# Side-Chain Substitutions in a Nanobody Against a Bacterial Ribonuclease-Regulator Domain

The target is a bacterial Regulator of ribonuclease activity B domain-containing protein.

Target sequence: MEFPNDADGDALKRMAQSGFDFTKESDVDFNIDFDHWPVSEAEYKYIKGLYPDCKFYESEGNGYACFQMRGLVTYKFVTSIQKMVSDEVRKVGGICESWGVLQG

Starting nanobody, the first reference (both chains are numbered sequentially as shown): QVQLQESGGGLVQAGGSLRLSCAASGSLSHILRAGWYRQAPGKQRELLASITRDGKTNYADSVKDRFTISRDNAKNTVYLQINSLKPEDTAVYYCNSLVREPIGPRDEYWGQGTQVTVSS

The predicted pose of the binder on its target:
Amino acid sequence: MEFPNDADGDALKRMAQSGFDFTKESDVDFNIDFDHWPVSEAEYKYIKGLYPDCKFYESEGNGYACFQMRGLVTYKFVTSIQKMVSDEVRKVGGICESWGVLQG
Amino acid sequence: QVQLQESGGGLVQAGGSLRLSCAASGSLSHILRAGWYRQAPGKQRELLASITRDGKTNYADSVKDRFTISRDNAKNTVYLQINSLKPEDTAVYYCNSLVREPIGPRDEYWGQGTQVTVSS
Repeated sequence: MEFPNDADGDALKRMAQSGFDFTKESDVDFNIDFDHWPVSEAEYKYIKGLYPDCKFYESEGNGYACFQMRGLVTYKFVTSIQKMVSDEVRKVGGICESWGVLQG
Repeated sequence: QVQLQESGGGLVQAGGSLRLSCAASGSLSHILRAGWYRQAPGKQRELLASITRDGKTNYADSVKDRFTISRDNAKNTVYLQINSLKPEDTAVYYCNSLVREPIGPRDEYWGQGTQVTVSS
């Protein structure tokens, strides 16, 4: 399986090298980071309106929001979702540029 | 496996400048969002500047006209240029980066910190 030479492709390549089963659906975490912290109440409500099940996390003066989508882990899936989410959250200083599977 | 290597701190006279660096190690690692923080004795850690994967920056008002965050993706490194330093800028400076590791929990990493000491 060939992956593009970029951040998402390299992540998928590492998953392939570790034996990840790409034929099975996974719950995929998508992270929204912000160019500022803390977010305002209005910004929080905007994100919760888009992704009602998202959870906000804070650590040492920084924070992010995370929501899950279930699907096959493919380059198209993860890059399409990151783009769609980024386009929606940019107006509140957000960006979706990371994802993960196999939550601990 | 991923480590953030901070460098560039030290002792500097008031009015001077330093350039802090934060480089991520690890095969196929990519720095995504990153930020610089500082913590002075007896104070809370504060966010100074942040930069997104696509290069959008934000700054705390306290440092807005003196500090510049930047990145070099080819070197997988984030920088903080700190100019016109004042004794009140004395603190340990920390790099925080989201680095792409797609299996497991969110891939956020912190450096161990680099001391900046500004003499009057």

Every structure and every binding outcome below is computed, not measured.

## 1. His30 to Arg with Glu108 to Asp

Problem: What happens when CDR1 gains a positive charge through His30 to Arg, while Glu108 to Asp shortens an acid in CDR3?

Solution: The pair brings a large predicted loss, so the reference is unchanged. In the reference, His30 touches the target's Ala7 and hydrogen-bonds to its Asp10, while Glu108 hydrogen-bonds to the target's Asn62. The model can't place either new side chain reliably, so the contacts offer no explanation, and the two effects can't be separated here.

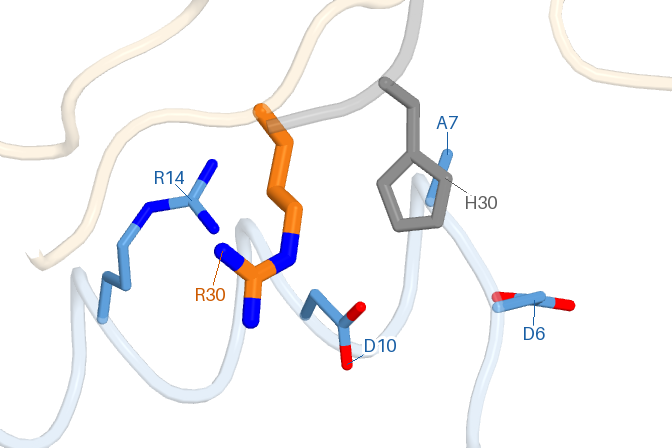
Close-up of His30 to Arg, with the old side chain in gray, the new one in orange, and the target's Asp6, Ala7, Asp10 and Arg14 in blue. In every panel, a dashed line is a polar contact in that particular model; only those that persist from model to model count as bonds in the text.

## 2. Asp54 to Lys with Pro102 to Ser

Problem: Can CDR2 take a reversed charge, Asp54 to Lys, together with a small polar residue in CDR3, Pro102 to Ser?

Solution: This variant is predicted to impair binding, and the reference stays. Asp54 makes only marginal contact with the target's Ile95 and Glu97. Pro102 does more, lying against Ala11, Met15 and Trp99 and sharing a backbone-to-backbone hydrogen bond with Val101. The new side chains have no dependable position. Polar serine may suit the greasy surface of Met15 and Trp99 poorly, but the lysine could equally be at fault.

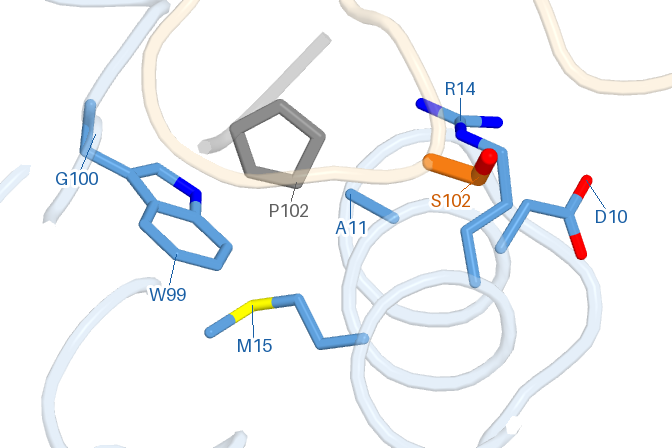
Pro102 to Ser laid onto the earlier design's pose, with the target's Asp10, Ala11, Arg14, Met15, Trp99 and Gly100.

## 3. His30 to Arg

Problem: How does His30 to Arg in CDR1 fare without a partner?

Solution: It is predicted to be strongly deleterious, and is not kept. The substitution gives up histidine's contacts with the target's Ala7 and Asp10, and no trustworthy position for the arginine replaces them. A positive charge near Asp10 looks sensible on paper, so the contacts leave this result unexplained.

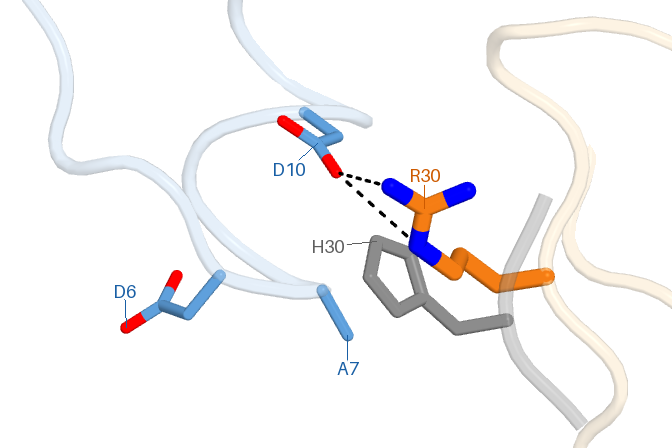
Close-up of His30 to Arg, with the target's Asp6, Ala7 and Asp10.

## 4. Leu28 to Asp with Arg33 to Tyr

Problem: What if two CDR1 residues change character at once, with Leu28 to Asp adding an acid and Arg33 to Tyr swapping a positive charge for an aromatic ring?

Solution: Binding is predicted to be badly impaired, and the reference holds. Leu28 lies against the target's Asp10 and Arg14, and its backbone hydrogen-bonds to Arg14. Arg33 forms a salt bridge with the target's Asp33. Neither replacement is placed with confidence. An acid at 28 would sit near Asp10, a likely source of repulsion, but the pair doesn't show how much each substitution contributes.

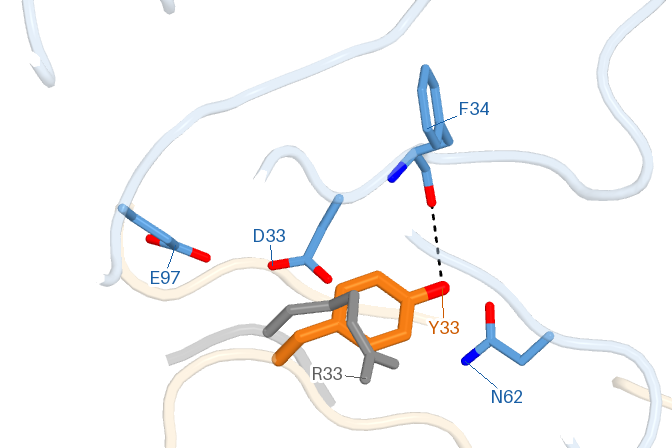
Close-up of Arg33 to Tyr, with the target's Asp33, Phe34, Asn62 and Glu97.

## 5. Arg33 to Tyr

Problem: Is an aromatic ring acceptable in CDR1 if Arg33 to Tyr is the only substitution?

Solution: No: a large predicted loss follows from this change alone, and Arg33 remains. The arginine's salt bridge with the target's Asp33 is the obvious casualty, since tyrosine carries no positive charge to pair with that acid. This is probably the reason, though the tyrosine's own position is uncertain.

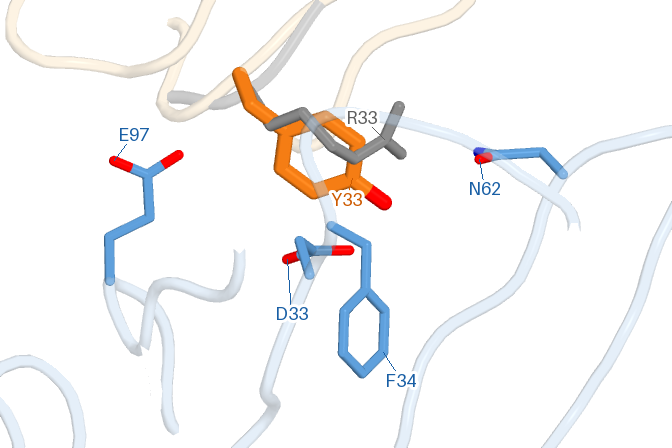
Arg33 to Tyr laid onto the earlier design's pose, with the target's Asp33, Phe34, Asn62 and Glu97.

## 6. Leu98 to Ile

Problem: Does the branching of a hydrophobic side chain matter in CDR3, where Leu98 to Ile keeps the size the same?

Solution: The substitution is predicted to be neutral, so the reference is left alone. Leu98 rests on the target's Ser98, and Ile98 has only light contact with Ser98 and Asp33. Equal size and greasiness plausibly account for the similar result.

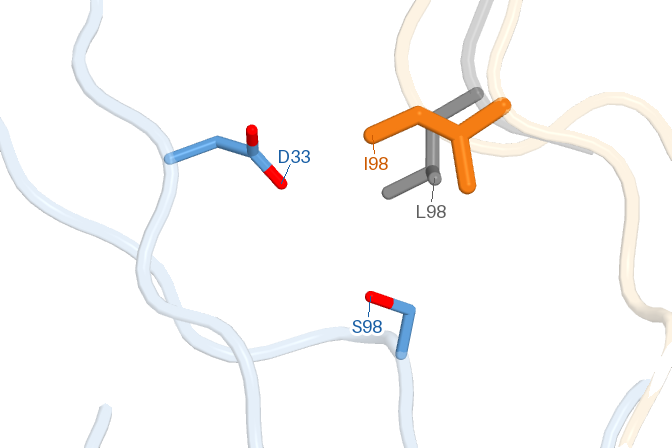
Close-up of Leu98 to Ile, with the target's Asp33 and Ser98.

## 7. Glu108 to Asp

Problem: What does shortening the CDR3 acid do by itself, as Glu108 to Asp?

Solution: The shorter acid is predicted to be beneficial, and Asp108 joins the reference. Yet Glu108 hydrogen-bonds to the target's Asn62, and Asp108 keeps no lasting contact with the target at all. The contacts therefore don't explain the gain.

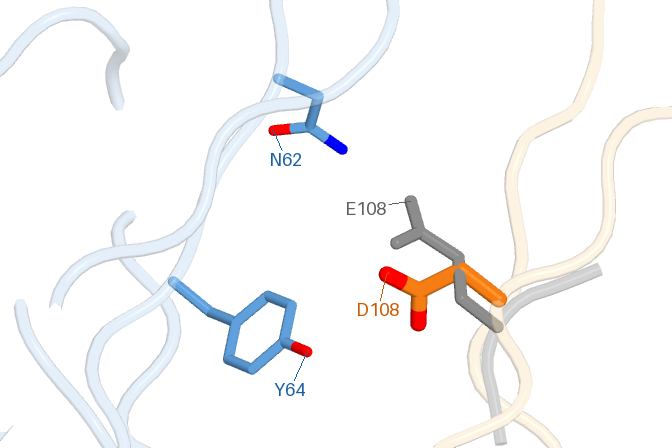
Close-up of Glu108 to Asp, with the target's Asn62 and Tyr64.

## 8. Arg33 to Lys

Problem: If position 33 in CDR1 stays positive but changes shape, as in Arg33 to Lys, what follows?

Solution: A predicted gain, and Lys33 is carried forward. In the current reference, Arg33 touches the target's Asp33 without a steady salt bridge. Lys33 forms that bridge, and its side chain also hydrogen-bonds to Asn62 and to the backbone of Phe34. Nearby, the binder's Tyr37 gains a hydrogen bond to the backbone of Glu60, and Asp54 settles against Ile95. Keeping the positive charge opposite Asp33 likely matters, with lysine apparently the better fit.

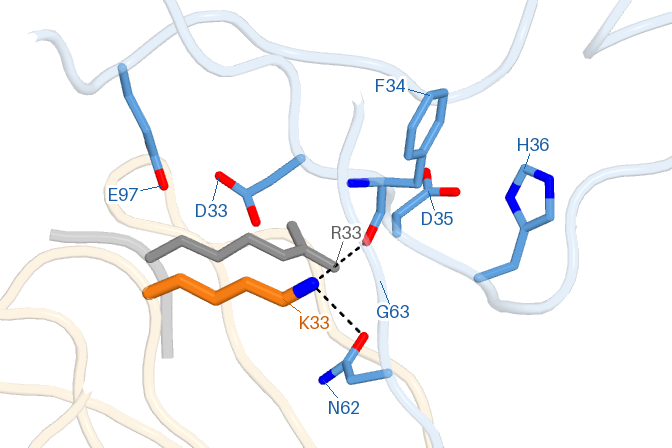
Close-up of Arg33 to Lys, with the target's Asp33, Phe34, Asp35, His36, Asn62, Gly63 and Glu97.

## 9. Pro102 to Ala with Gly104 to Ala

Problem: Can two alanines serve in the CDR3 loop, with Pro102 to Ala trimming one residue and Gly104 to Ala adding a methyl group to another?

Solution: Together they are predicted to improve binding, and both enter the reference. Ala102 keeps Met15, Trp99 and the backbone pairing with Val101, giving up only Ala11. Gly104 has just its backbone pairing with Val101; Ala104 retains that and adds contacts with the target's Asp29, Gly100 and Val101. Ile103 loses Met15 and Pro105 loses Leu102. The extra surface at 104 may outweigh those losses, but the substitutions were not separated.

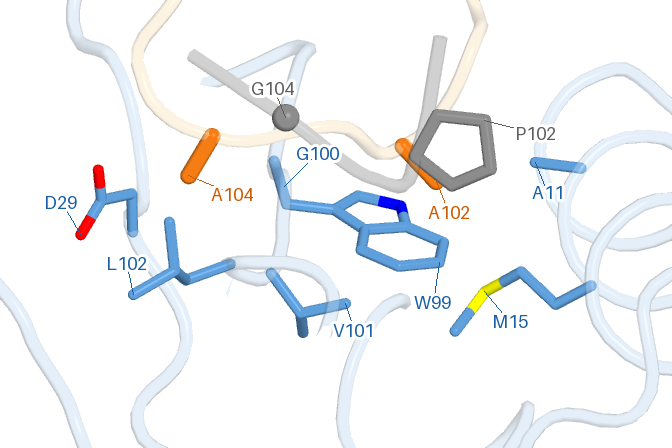
Close-up of Pro102 to Ala and Gly104 to Ala, with the target's Ala11, Met15, Asp29, Trp99, Gly100, Val101 and Leu102.

## 10. Ile103 to Phe with Pro105 to Ser

Problem: Would a bigger aromatic, Ile103 to Phe, and a polar neighbor, Pro105 to Ser, give CDR3 a firmer hold?

Solution: The prediction is a severe loss, and neither is adopted. It comes despite new contacts: Phe103 reaches the target's Met15, Ser18 and Phe20, while Ser105 hydrogen-bonds to Asp29 and, through its backbone, to Asn31. Meanwhile Ala102 loses Trp99 and its backbone pairing with Val101, and Ala104 loses Asp29. The disturbed alanines may cost more than the newcomers bring.

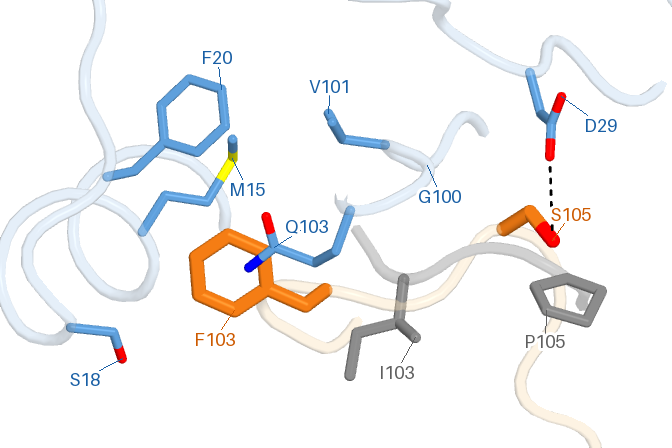
Close-up of Ile103 to Phe and Pro105 to Ser, with the target's Met15, Ser18, Phe20, Asp29, Gly100, Val101 and Gln103.

## 11. Leu98 to Val

Problem: Can CDR3 position 98 shrink, as in Leu98 to Val?

Solution: This one is predicted to be deleterious, so Leu98 stays. Leucine lightly touches the target's Asn31 and Ser98, and valine reaches only Ser98. The smaller side chain probably covers too little, which fits with same-sized isoleucine being neutral in the earlier reference.

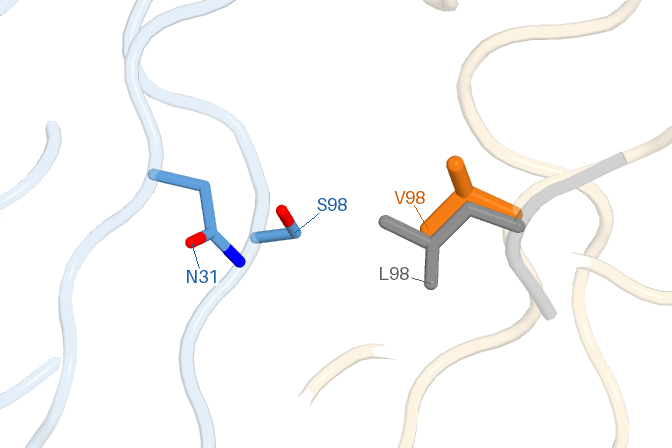
Close-up of Leu98 to Val, with the target's Asn31 and Ser98.

## 12. Pro105 to Ser

Problem: What does the polar CDR3 substitution Pro105 to Ser do on its own?

Solution: It is enough to produce a large predicted loss, and Pro105 is retained. Proline grazes the target's Asp29 and Leu102, whereas serine hydrogen-bonds to Asp29 and, by its backbone, to Asn31. Again Ala102 loses Trp99 and its pairing with Val101, and Ala104 loses Asp29. The likely lesson is that new polar contacts don't repay a disturbed neighborhood.

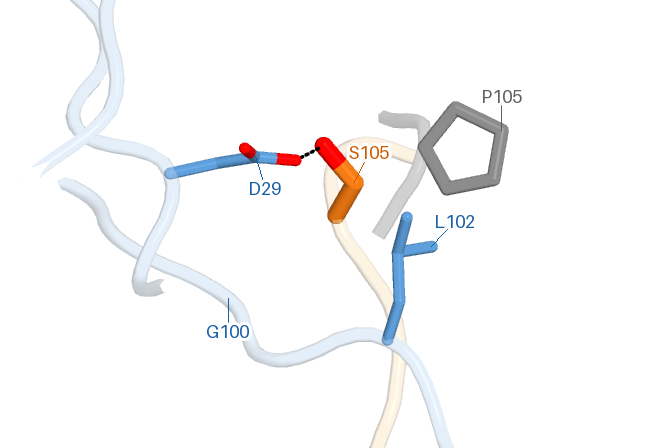
Close-up of Pro105 to Ser, with the target's Asp29, Gly100 and Leu102.

## 13. Leu28 to Ile

Problem: Is CDR1 position 28 as relaxed about shape as it might seem, when Leu28 to Ile preserves size and greasiness?

Solution: Far from it: binding is predicted to be greatly impaired, and Leu28 stays. Leucine touches the target's Asp10, Lys13 and Arg14, with a backbone hydrogen bond to Arg14. Isoleucine keeps only Asp10, although His30 gains Asp6. Since size and polarity match, side-chain shape is the probable difference.

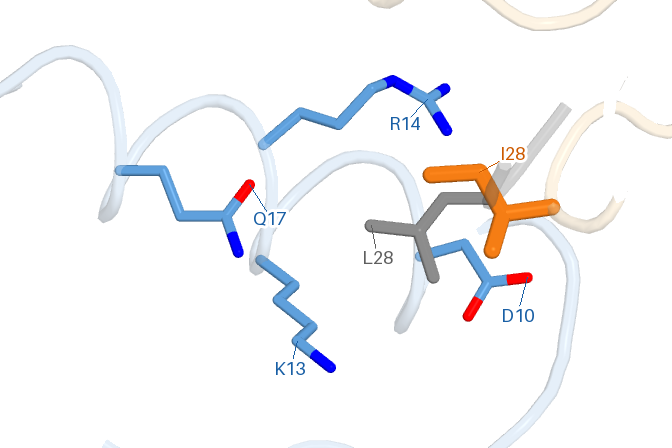
Close-up of Leu28 to Ile, with the target's Asp10, Lys13, Arg14 and Gln17.

## 14. His30 to Arg with Leu98 to Val

Problem: Does the newer reference accept His30 to Arg in CDR1 when Leu98 to Val accompanies it in CDR3?

Solution: The pair is predicted to be highly deleterious and is dropped. Arg30 is now well placed, with a salt bridge to the target's Asp10, hydrogen bonds to Asn5 and contacts with Asp6 and Ala7. Val98 loses Asn31. So rich a set of arginine contacts doesn't explain the loss, and the shares of the two substitutions remain unknown.

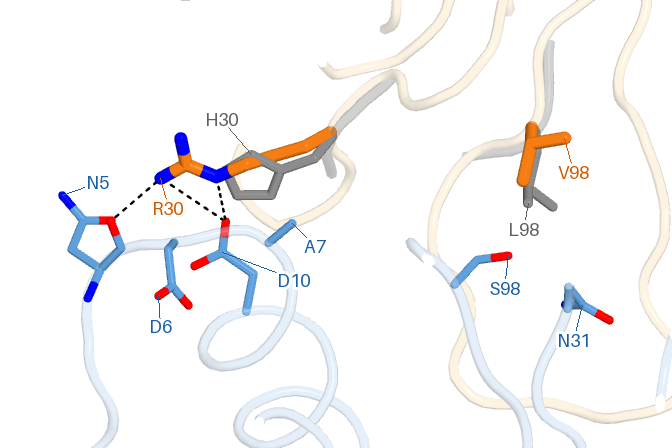
Close-up of His30 to Arg and Leu98 to Val, with the target's Asn5, Asp6, Ala7, Asp10, Asn31 and Ser98.

## 15. His30 to Arg with Ile103 to Phe

Problem: And if His30 to Arg is joined instead by the larger CDR3 aromatic, Ile103 to Phe?

Solution: Another large predicted loss, leaving the reference as it was. Arg30 again bridges to the target's Asp10 and hydrogen-bonds to Asn5, and Phe103 lies on Met15, Ser18 and Gln103. Ala104 loses Asp29, but that seems a modest price, and the contacts as a whole don't account for the result.

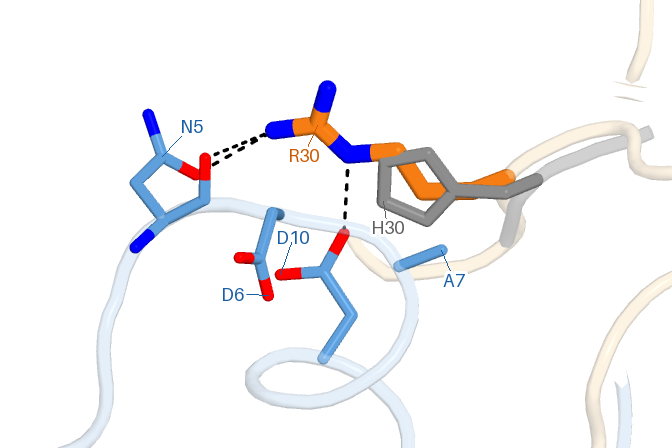
Close-up of His30 to Arg, with the target's Asn5, Asp6, Ala7 and Asp10.

## 16. Asp54 to Tyr

Problem: Would removing a negative charge from CDR2 help, through Asp54 to Tyr?

Solution: It is predicted to impair binding severely, and Asp54 stays. The aspartate sits uncomfortably near the target's Glu97, a like charge, but its backbone hydrogen-bonds to Glu97 and it touches Ile95. Tyrosine keeps only Ile95. Around it, Lys33 loses its salt bridge with Asp33, and Thr52 loses Ile95. The bulky ring may be unsettling these neighbors.

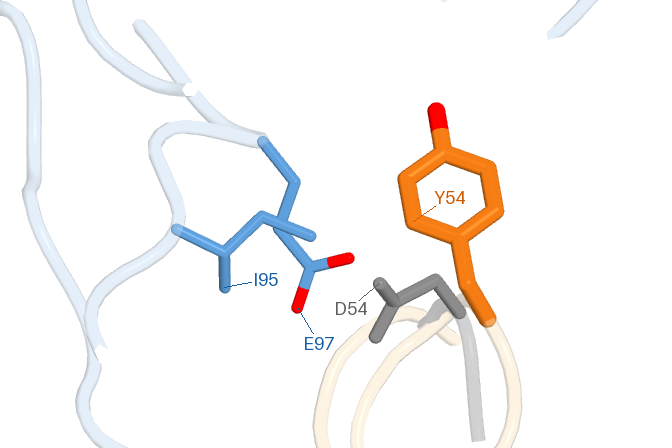
Close-up of Asp54 to Tyr, with the target's Ile95 and Glu97.

## 17. Asn58 to Arg with Ile103 to Phe

Problem: Can a long, charged CDR2 residue, Asn58 to Arg, work alongside Ile103 to Phe in CDR3?

Solution: A predicted loss results, and neither goes forward. Asn58 touches the target's Asp35; Arg58 keeps that, adds His36, and hydrogen-bonds to Asn62 and the backbone of Gly61. Phe103 gains Met15 and Ser18. Against this, the binder's Leu47 loses Asn62, and Ala104 loses Asp29 and Gly100. Those losses may matter, but the blame can't be divided.

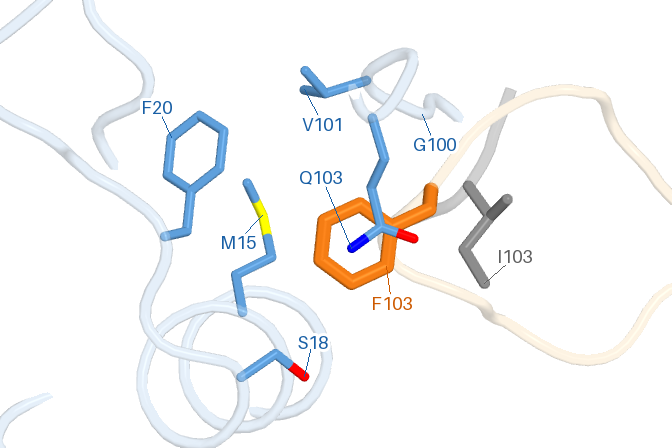
Close-up of Ile103 to Phe, with the target's Met15, Ser18, Phe20, Gly100, Val101 and Gln103.

## 18. His30 to Glu

Problem: How does CDR1 respond to a negative charge, His30 to Glu?

Solution: Binding is predicted to weaken, so His30 remains. Glutamate loses the hydrogen bond to the target's Asp10 and merely brushes Ala7, while Leu28 lets go of Asp10 and Arg14. Repulsion from Asp10 is a reasonable inference here, though charge alone can't be the rule, as positive arginine also fails to help.

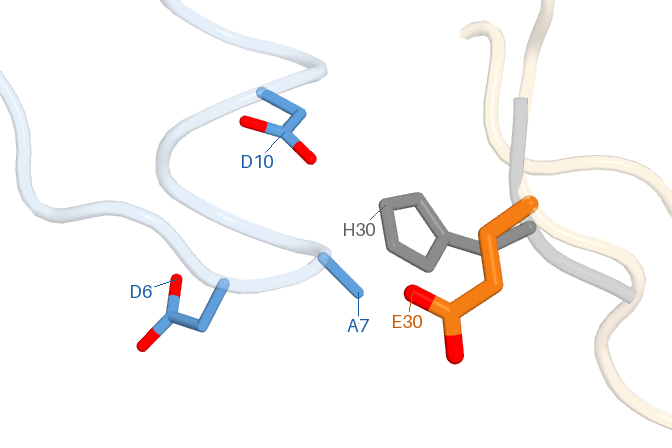
Close-up of His30 to Glu, with the target's Asp6, Ala7 and Asp10.

## 19. Ser29 to Ile

Problem: Is there room for a greasy residue in CDR1, as Ser29 to Ile?

Solution: The substitution is predicted to be deleterious, and Ser29 stays. Serine barely meets the target's Arg14, and isoleucine lies against it more fully. Elsewhere, Lys56 loses Asp35 and Ala104 loses Asp29. The local contact improves, so the contacts explain the loss only in part.

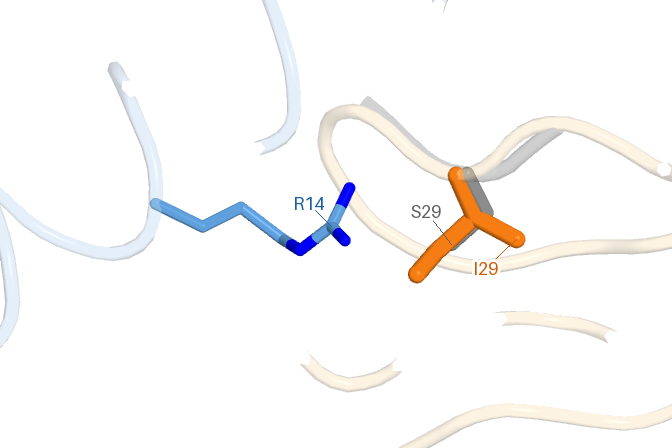
Close-up of Ser29 to Ile, with the target's Arg14.

## The final design

The best design carries Glu108 to Asp, Arg33 to Lys, Pro102 to Ala and Gly104 to Ala, and is predicted to bind far better than the starting nanobody.

Final sequence: QVQLQESGGGLVQAGGSLRLSCAASGSLSHILKAGWYRQAPGKQRELLASITRDGKTNYADSVKDRFTISRDNAKNTVYLQINSLKPEDTAVYYCNSLVREAIAPRDDYWGQGTQVTVSS

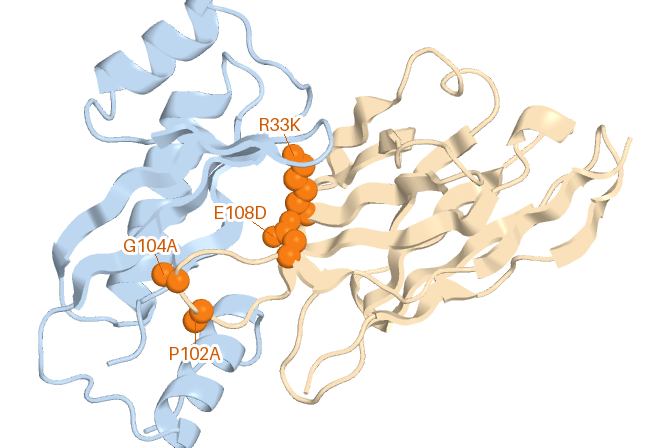
The whole final complex, with the target in pale blue, the binder in pale orange, and the side chains that differ from the start as orange spheres.

## What this target wants from a binder

The predictions favor a positive charge at binder position 33, facing the target's Asp33, with lysine ahead of arginine and tyrosine a poor choice. In CDR1 they also favor leucine at 28, where even isoleucine costs a great deal, and histidine at 30, where neither arginine nor glutamate helps. Serine at 29 is preferred to isoleucine.

In CDR3, small nonpolar residues at 102 and 104 suit the strip around Met15, Trp99 and Val101, though the two alanines were only tried together. Proline at 105 is worth protecting, because serine appears to disturb that strip. Position 98 wants a side chain of leucine's size. Aspartate at 108 is favored for reasons the contacts don't show.

In CDR2, aspartate at 54 is best left alone: tyrosine is costly, and lysine did poorly in a pair. The evidence against arginine at 58 and phenylalanine at 103 is weaker, since both appeared only in combinations. Arg100 and Arg106, which form salt bridges with the target's Asp8 and Asp33, were never varied, so their importance is inferred from contacts alone.

Above all, the predictions warn against counting new contacts as progress. Several variants gained hydrogen bonds or salt bridges and were still predicted to bind worse.